# Mutations in a minibinder directed at an acyl carrier protein

The binder covered a largely helical surface of an acyl carrier protein from Alteromonadales, where exposed methionine and isoleucine side chains formed a hydrophobic patch flanked by acidic residues.

Target sequence: MPAQQTLIEAFAVALEIEPQEVVDSLTYSEHPKWDSTAHMILVAQLEADFDVMFEIDDIIDMSSVKKAKEILTKYQPSLSFDG

Starting 94-residue minibinder: SEEEFLNLIKENLKRIKERSSGLNPFVDKIEKIVDAAIDGDLSYDEIEEKLEDLYDELEEEAKSKGDDDPIINFLLDLIEALIEFVEKKKKEQQ

Predicted structure:
């Protein structure tokens, strides 16, 4: 599965939102379903899907879909989200 | 599931201990509360009261270190998520 599709599905499931809502500009402060509980679920889902273990500083910094892509690329530089 | 959520909390608590040992007194207390929740050793009312007390205590610690310690804020977020979990469980039993 392409990295873009994998990321979209992880966000949609964790936040309980539609896949089409998962756009780069989606932010923690803007979406009411992105609360602390959903954030923990999202992080765990991304770790499982991409086989990474995020440092706590990166977990805290993951405040948007765009940030999530940037952080994942730091852990796996070959990733492409141009799906 | 309840157990999956509580295990996610424990994993994040481990990350805090690895990153900031100065918070271990708070993290250790939260871990004991989570274990009590898993084992059924305390009522949800008792668990909620303990979590609320820890939240207030940690907020005072945050004030003494400045408003912008992101690790402390993340720990406060974990406690808040636990309180919400307990409140949900109490409503399900009504």
């Amino acid at each position: 599965m392409p990295a873009q599709q994998t990321l979209i599905e992880a966000f949609a499931v964790a936040l309980e939102i539609e896949p089409q809502e998962v756009v780069d500009s989606l932010t923690y402060s803007e979406h009411p379903k992105w609360d602390s509980t959903a954030h923990m679920i999202l992080v765990a889902q991304l770790e499982a899907d991409f086989d990474v273990m995020f440092e706590i500083d990166d977990i805290i910094d993951m405040s948007s879909v765009k940030k999530a892509k940037e952080i994942l690329t730091k852990y796996q530089p070959s990733l492409s989200f141009d799906g | 599931s309840e157990e999956e959520f509580l295990n996610l909390i424990k994993e994040n608590l481990k990350r805090i201990k690895e990153r900031s040992s100065g918070l271990n007194p708070f993290v250790d207390k939260i871990e004991k509360i989570v274990d009590a929740a898993i084992d059924g050793d305390l009522s949800y009312d008792e668990i909620e009261e303990k979590l609320e007390d820890l939240y207030d205590e940690l907020e005072e610690e945050a004030k003494s270190k400045g408003d912008d310690d992101p690790i402390i804020n993340f720990l406060l977020d974990l406690i808040e998520a636990l309180i919400e979990f307990v409140e949900k469980k109490k409503k399900e039993q009504q």

Binder helices 1 and 4 lay against target Met40, Ile41, Ile56, Ile59 and Ile60, while two binder arginines paired with target Glu47 and Asp57. All structures, gains and losses described here were computed, not measured. Each variant was made from, and compared with, the best design so far, termed the incumbent. Residues belong to the binder unless assigned to the target.

## p.Phe5Asn, p.Leu8Tyr, p.Ile16Phe and p.Phe74Val

Modeling suggested that, upon these four mutations, the binder lost much of its affinity. Phe5 and Leu8 had covered target Thr37, Met40 and Ile41, while Ile16 and Phe74 had shared target Ile56. The variant could not be placed reliably, perhaps because both hydrophobic clusters were reshaped at once.

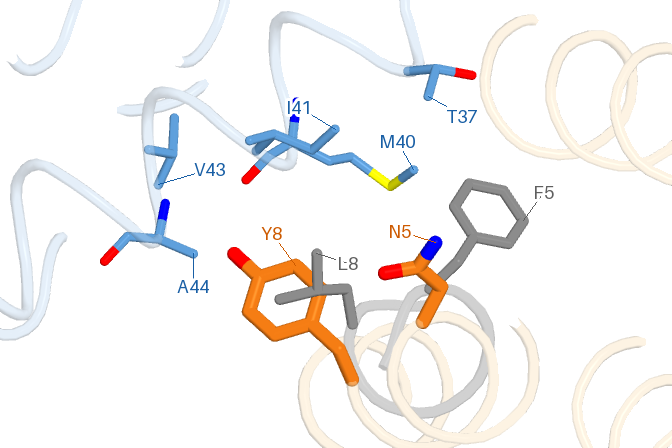
Mutations p.Leu8Tyr and p.Phe5Asn, overlaid on the incumbent's pose near target Thr37, Met40 and Ile41, with old side chains gray, new ones orange and target residues blue. In every panel, a dashed line is a polar contact in that particular model; only those that persist from model to model count as bonds in the text.

## p.Leu8Val and p.Phe74Trp

Together, p.Leu8Val and p.Phe74Trp likely disfavored complex formation strongly, and no dependable pose emerged. Valine may have fallen short of target Ile41, or the bulky indole may have crowded target Ile56, Ile59 and Ile60, where Phe74 had rested.

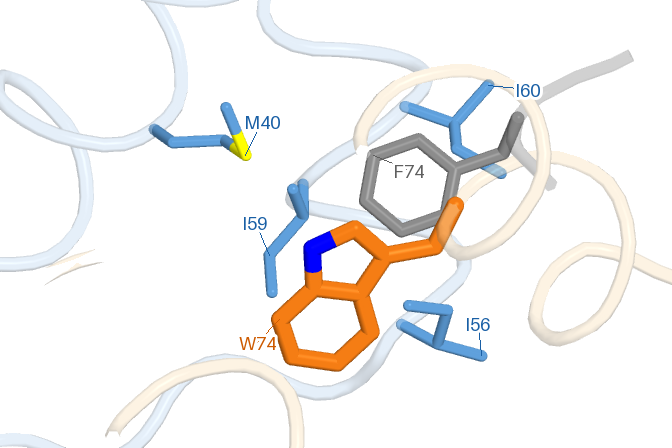
Mutation p.Phe74Trp beside target Met40, Ile56, Ile59 and Ile60.

## p.Phe5Lys, p.Ile16Val, p.Phe74Met and p.Glu84Phe

This combination amounted to a large predicted setback, with no clear binding mode. Removing Glu84 could have eased repulsion from target Asp35. However, the variant also put a charge where Phe5 had met target Met40, and shrank two side chains facing target Ile56.

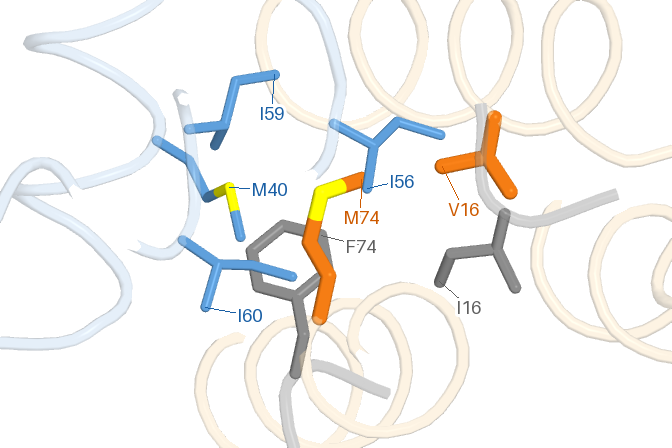
Mutations p.Phe74Met and p.Ile16Val with target Met40, Ile56, Ile59 and Ile60.

## p.Lys14Arg and p.Gly22Ala

Modeling suggested that, upon p.Lys14Arg and p.Gly22Ala, the binder gained affinity, and both were carried forward. Neither original residue had steadily contacted the target, and afterwards Arg14 merely grazed target Met53. Elsewhere, Arg15 gained a hydrogen bond to the backbone of target Phe54 and Arg19 settled against target Asp57, while Pro70 and Ile71 lost their packing. Alanine may have stiffened its loop, but the two mutations' contributions were not separated.

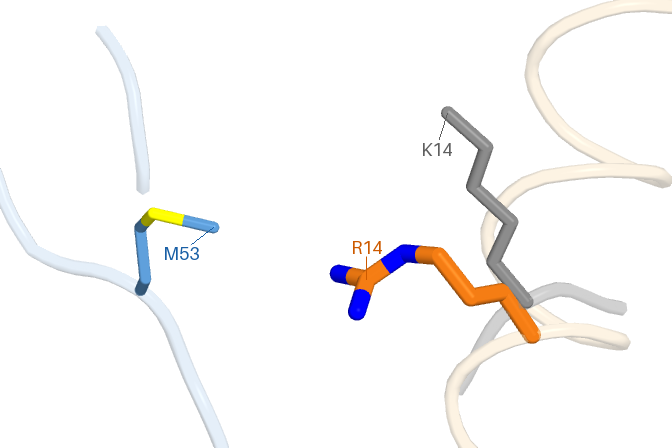
Mutation p.Lys14Arg near target Met53.

## p.Phe5Met and p.Ile9Leu

The pair p.Phe5Met and p.Ile9Leu likely hindered complex formation severely. Both original residues had leaned on target Met40, and the variant had no trustworthy pose. Since the replacements were also hydrophobic, side-chain shape may have mattered.

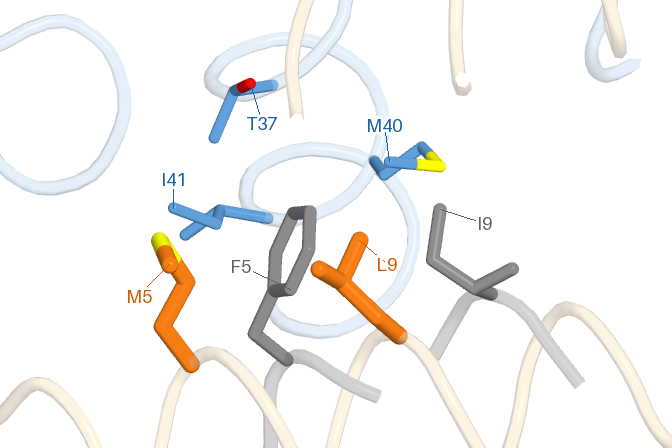
Mutations p.Phe5Met and p.Ile9Leu with target Thr37, Met40 and Ile41.

## p.Asn12Phe, p.Arg15Leu, p.Phe74Val and p.Leu78Trp

The predicted result of these mutations was a major setback that left the pose uncertain. Leucine could reproduce neither the salt bridge from Arg15 to target Glu47 nor its hydrogen bond to target Phe54. The new aromatic rings may also have crowded target Met40.

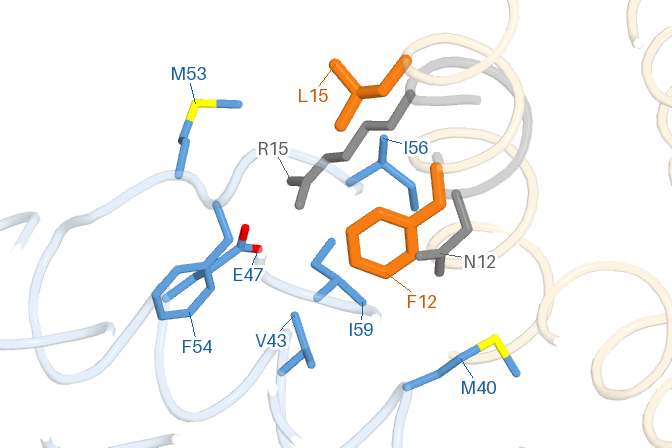
Mutations p.Arg15Leu and p.Asn12Phe, overlaid on the incumbent's pose near target Met40, Glu47 and Phe54.

## p.Arg19Lys and p.Phe74Glu

Upon p.Arg19Lys and p.Phe74Glu, modeled affinity fell sharply, and no reliable complex was obtained. Lysine kept the charge that had paired Arg19 with target Asp57. Suspicion therefore fell mainly on Glu74, since burying a carboxylate among the target's isoleucines would be costly, although it was not tested alone.

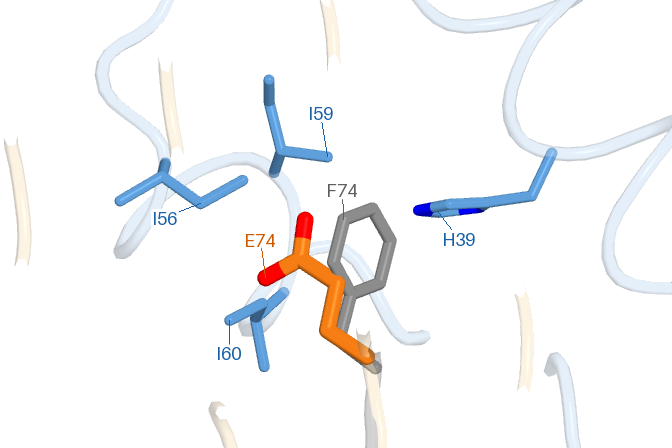
Mutation p.Phe74Glu, overlaid on the incumbent's pose near target His39, Ile56, Ile59 and Ile60.

## p.Leu8Ala

The mutation p.Leu8Ala likely disfavored complex formation. Leu8 had spanned target Met40 and Ile41, whereas alanine only brushed target Ala44. Packing of Phe5 on target Met40 and of Arg19 on target Asp57 also disappeared. A methyl group was apparently too short to fill this site.

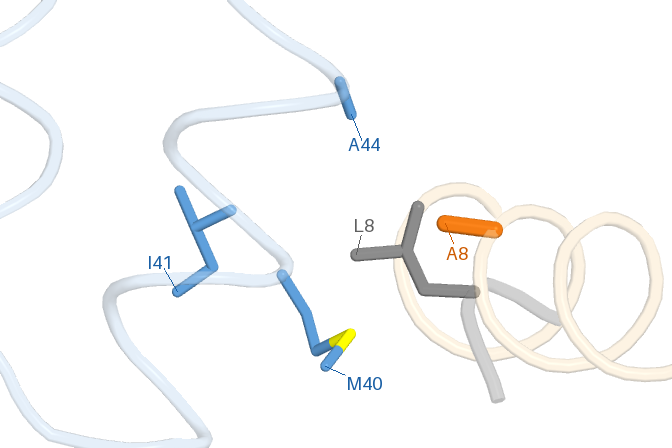
Mutation p.Leu8Ala with target Met40, Ile41 and Ala44.

## p.Asn12Ile

The prediction for p.Asn12Ile was a large setback. Asn12 had lightly touched target Met40, Ile56 and Ile59. Isoleucine packed against that methionine, but Phe5 and Ile9 lost it, and Leu8 moved from target Ile41 to Ala44. The branched side chain may have displaced helix 1, outweighing new contacts made by Phe74 and Ala81.

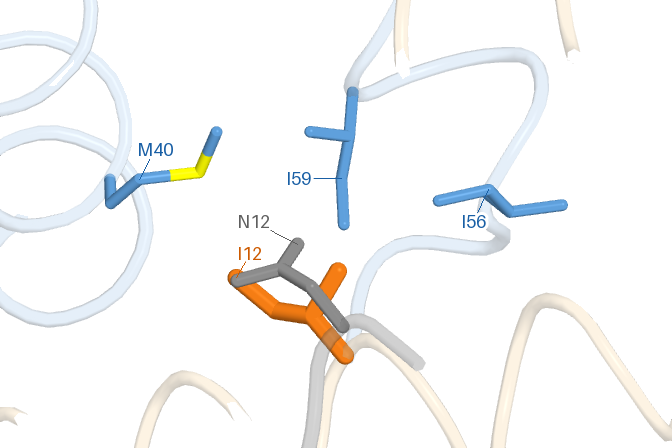
Mutation p.Asn12Ile with target Met40, Ile56 and Ile59.

## p.Arg14Lys, p.Asp77Glu, p.Leu78Ile and p.Glu84Ile

Modeling suggested that, with these mutations, the binder lost affinity. Glu77 kept the hydrogen bond to target Tyr28 and reached target Ser36, Ile78 stayed on target Met40, and Ile84 replaced repulsion from target Asp35 with packing. The cost seemed to lie in helix 1, where Phe5 and Ile9 left target Met40, Leu8 left target Ile41, and residue 14 no longer grazed target Met53.

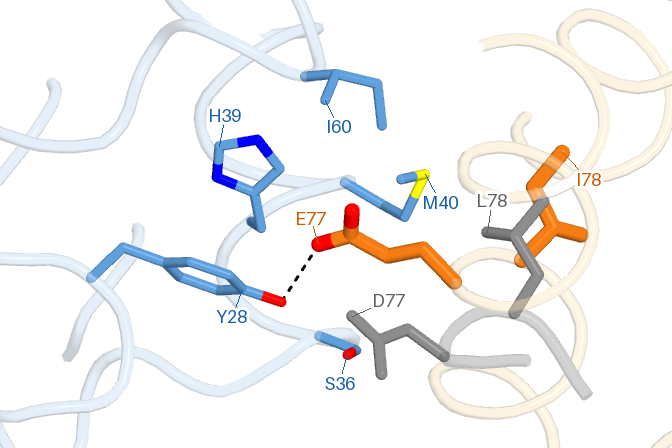
Mutations p.Asp77Glu and p.Leu78Ile near target Tyr28, Ser36 and Met40.

## p.Phe5Asn, p.Leu8Tyr, p.Phe74Tyr and p.Ala81Leu

These four mutations likely disfavored complex formation greatly. With the pose unresolved, blame could not be assigned. Asparagine offered little hydrophobic surface to target Thr37 and Met40, while Tyr8 and Leu81 added bulk around that same methionine.

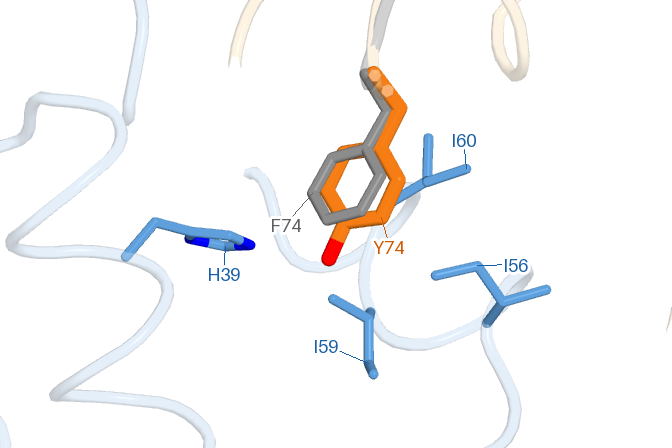
Mutation p.Phe74Tyr, overlaid on the incumbent's pose near target His39, Ile56, Ile59 and Ile60.

## p.Asp77Asn

On its own, p.Asp77Asn was a large predicted setback. The hydrogen bond from Asp77 to target Tyr28 gave way to glancing contacts with target Tyr28 and Ser36, and Leu8 lost target Met40. As the two residues are similar in size, the carboxylate, a stronger hydrogen-bond acceptor, probably made the difference.

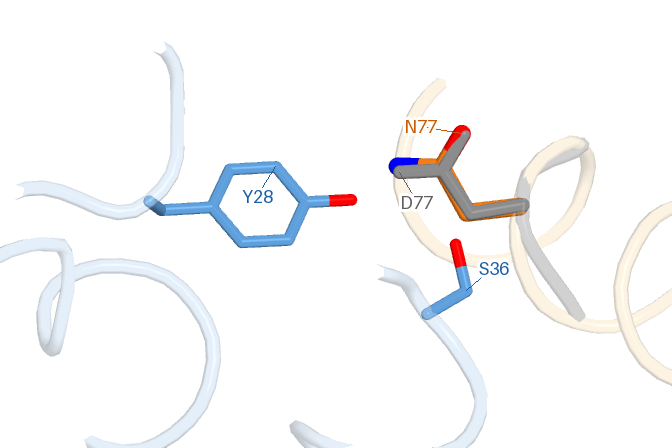
Mutation p.Asp77Asn with target Tyr28 and Ser36.

## p.Phe5Val

Modeling suggested that, upon p.Phe5Val, the binder gained affinity, and this variant became the incumbent. Valine retained the contact with target Thr37 but gave up that with target Met40, so contacts alone did not explain the gain.

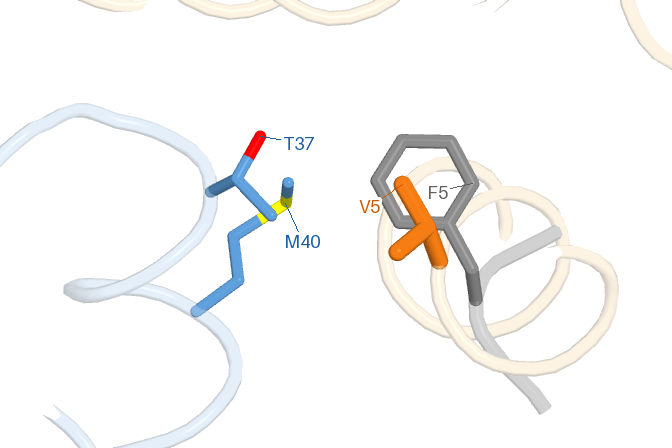
Mutation p.Phe5Val with target Thr37 and Met40.

## p.Ile16Met, p.Arg19Leu, p.Asp77Tyr and p.Glu84Pro

This set likely impaired complex formation severely, and it yielded no credible pose. It removed the charge pairing Arg19 with target Asp57 and replaced Asp77, which by then made a backbone hydrogen bond with target Ser36. Proline may also have distorted helix 4.

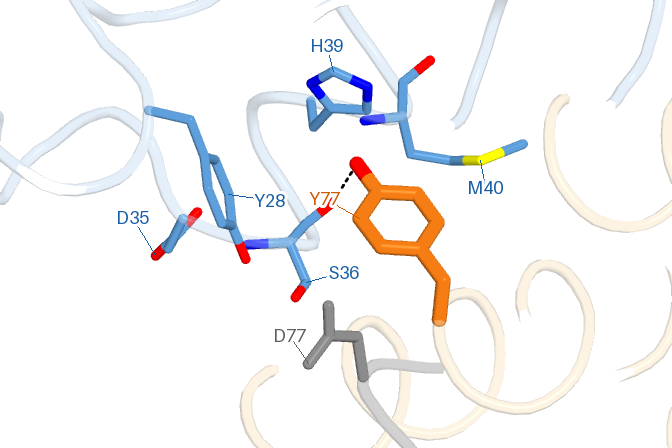
Mutation p.Asp77Tyr near target Tyr28, Ser36 and His39.

## p.Ile9His

The computed outcome of p.Ile9His was a major setback. Histidine lay against target Met40 as isoleucine had, and Asn12 gained packing there, so the contacts offered no explanation. Partial burial of a polar ring was one possible cost.

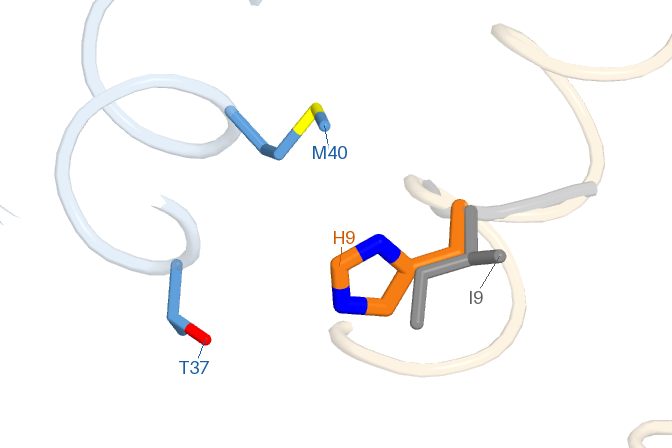
Mutation p.Ile9His with target Thr37 and Met40.

## p.Arg15Asp, p.Asp77Pro, p.Leu78Ile and p.Ala81Gly

Upon these mutations, the binder lost much of its modeled affinity and could not be positioned with confidence. Aspartate put a negative charge where Arg15 had paired with target Glu47, while proline and glycine probably destabilized helix 4 opposite target Ser36.

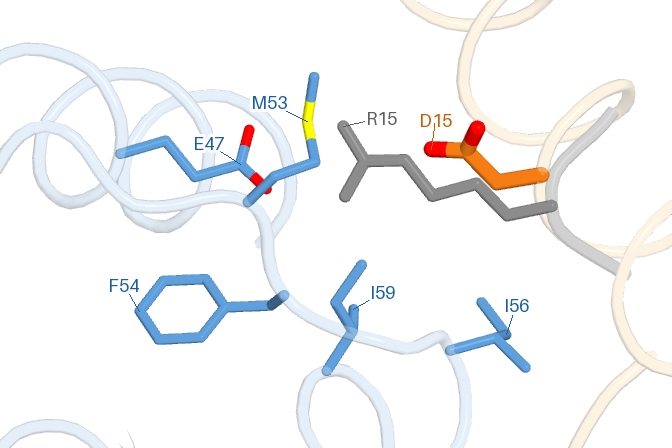
Mutation p.Arg15Asp, overlaid on the incumbent's pose near target Glu47, Met53 and Phe54.

## p.Asn12Leu and p.Ala81His

Jointly, p.Asn12Leu and p.Ala81His likely disfavored complex formation strongly. Both positions had made only faint contacts; now Leu12 packed against target Met40 and Ile59, and His81 hydrogen-bonded to target Ser36. However, Arg15 lost target Ile56 and Ile59, and Phe74 also lost the latter, suggesting that new contacts displaced more valuable ones.

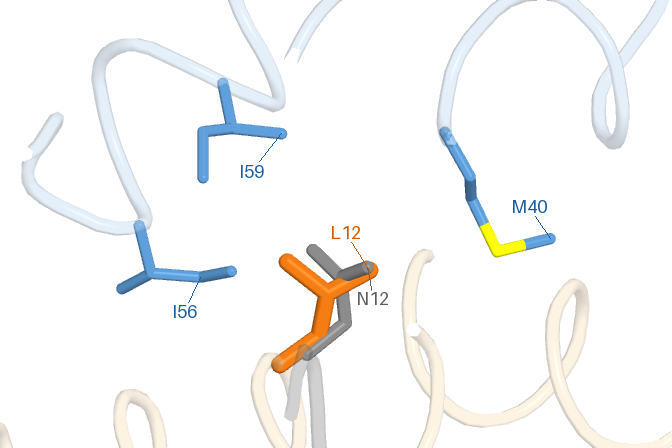
Mutation p.Asn12Leu with target Met40, Ile56 and Ile59.

## p.Ala36Gln, p.Glu49Ala, p.Leu51Ala and p.Phe74Tyr

These mutations amounted to a predicted improvement, and all were kept. Tyr74 preserved the ring's contacts with target Ile56, Ile59 and Ile60 and added target His39, while Asn12 closed onto target Met40. A hydroxyl plausibly suited this polar edge of the patch. The other mutations, in helices 2 and 3, made no steady target contact but may have contributed indirectly.

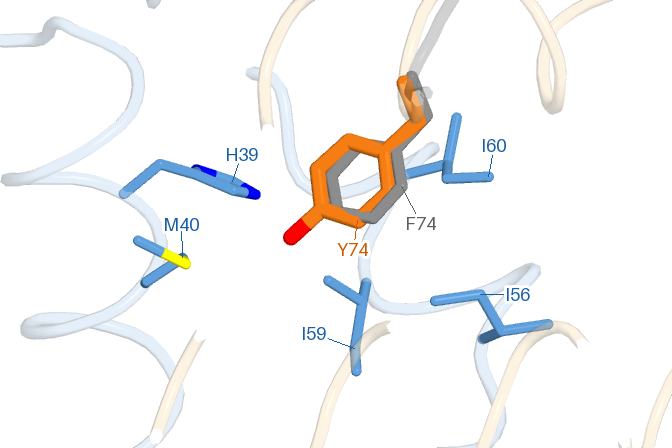
Mutation p.Phe74Tyr with target His39, Met40, Ile56, Ile59 and Ile60.

## The resulting design and the target's preferences

The best design combined p.Phe5Val, p.Lys14Arg, p.Gly22Ala, p.Ala36Gln, p.Glu49Ala, p.Leu51Ala and p.Phe74Tyr. It was predicted to be far better than the starting design, with a confidently modeled interface.

Final sequence: SEEEVLNLIKENLRRIKERSSALNPFVDKIEKIVDQAIDGDLSYDEIEAKAEDLYDELEEEAKSKGDDDPIINYLLDLIEALIEFVEKKKKEQQ

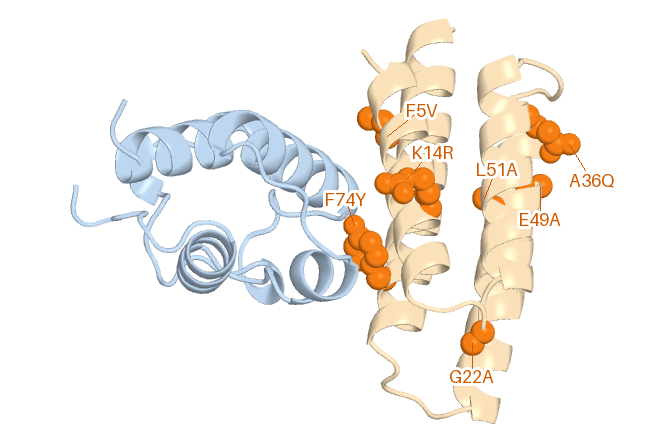
The final complex, with the target pale blue, the binder pale orange and side chains differing from the start as orange spheres.

The predictions favored aliphatic side chains around target Thr37, Met40 and Ile41, supplied by Val5, Leu8, Ile9 and Leu78. Over the target's neighboring isoleucines, they favored Ile16 and a six-membered aromatic ring at position 74, although neither position was mutated alone. Polar anchors completed the interface: Arg15 and Arg19 paired with target Glu47 and Asp57, and Asp77 lay beside target Tyr28 and Ser36. Glu84 hydrogen-bonded to target Thr37 despite the nearby charge of target Asp35, and no variant replacing it improved.

The predictions disfavored alanine at position 8, histidine at 9, asparagine at 77, larger hydrophobic residues in place of Asn12, and combinations that removed an anchoring arginine or put proline in helix 4. Added contacts were not enough when they came at the expense of established packing on target Met40 or Ile59.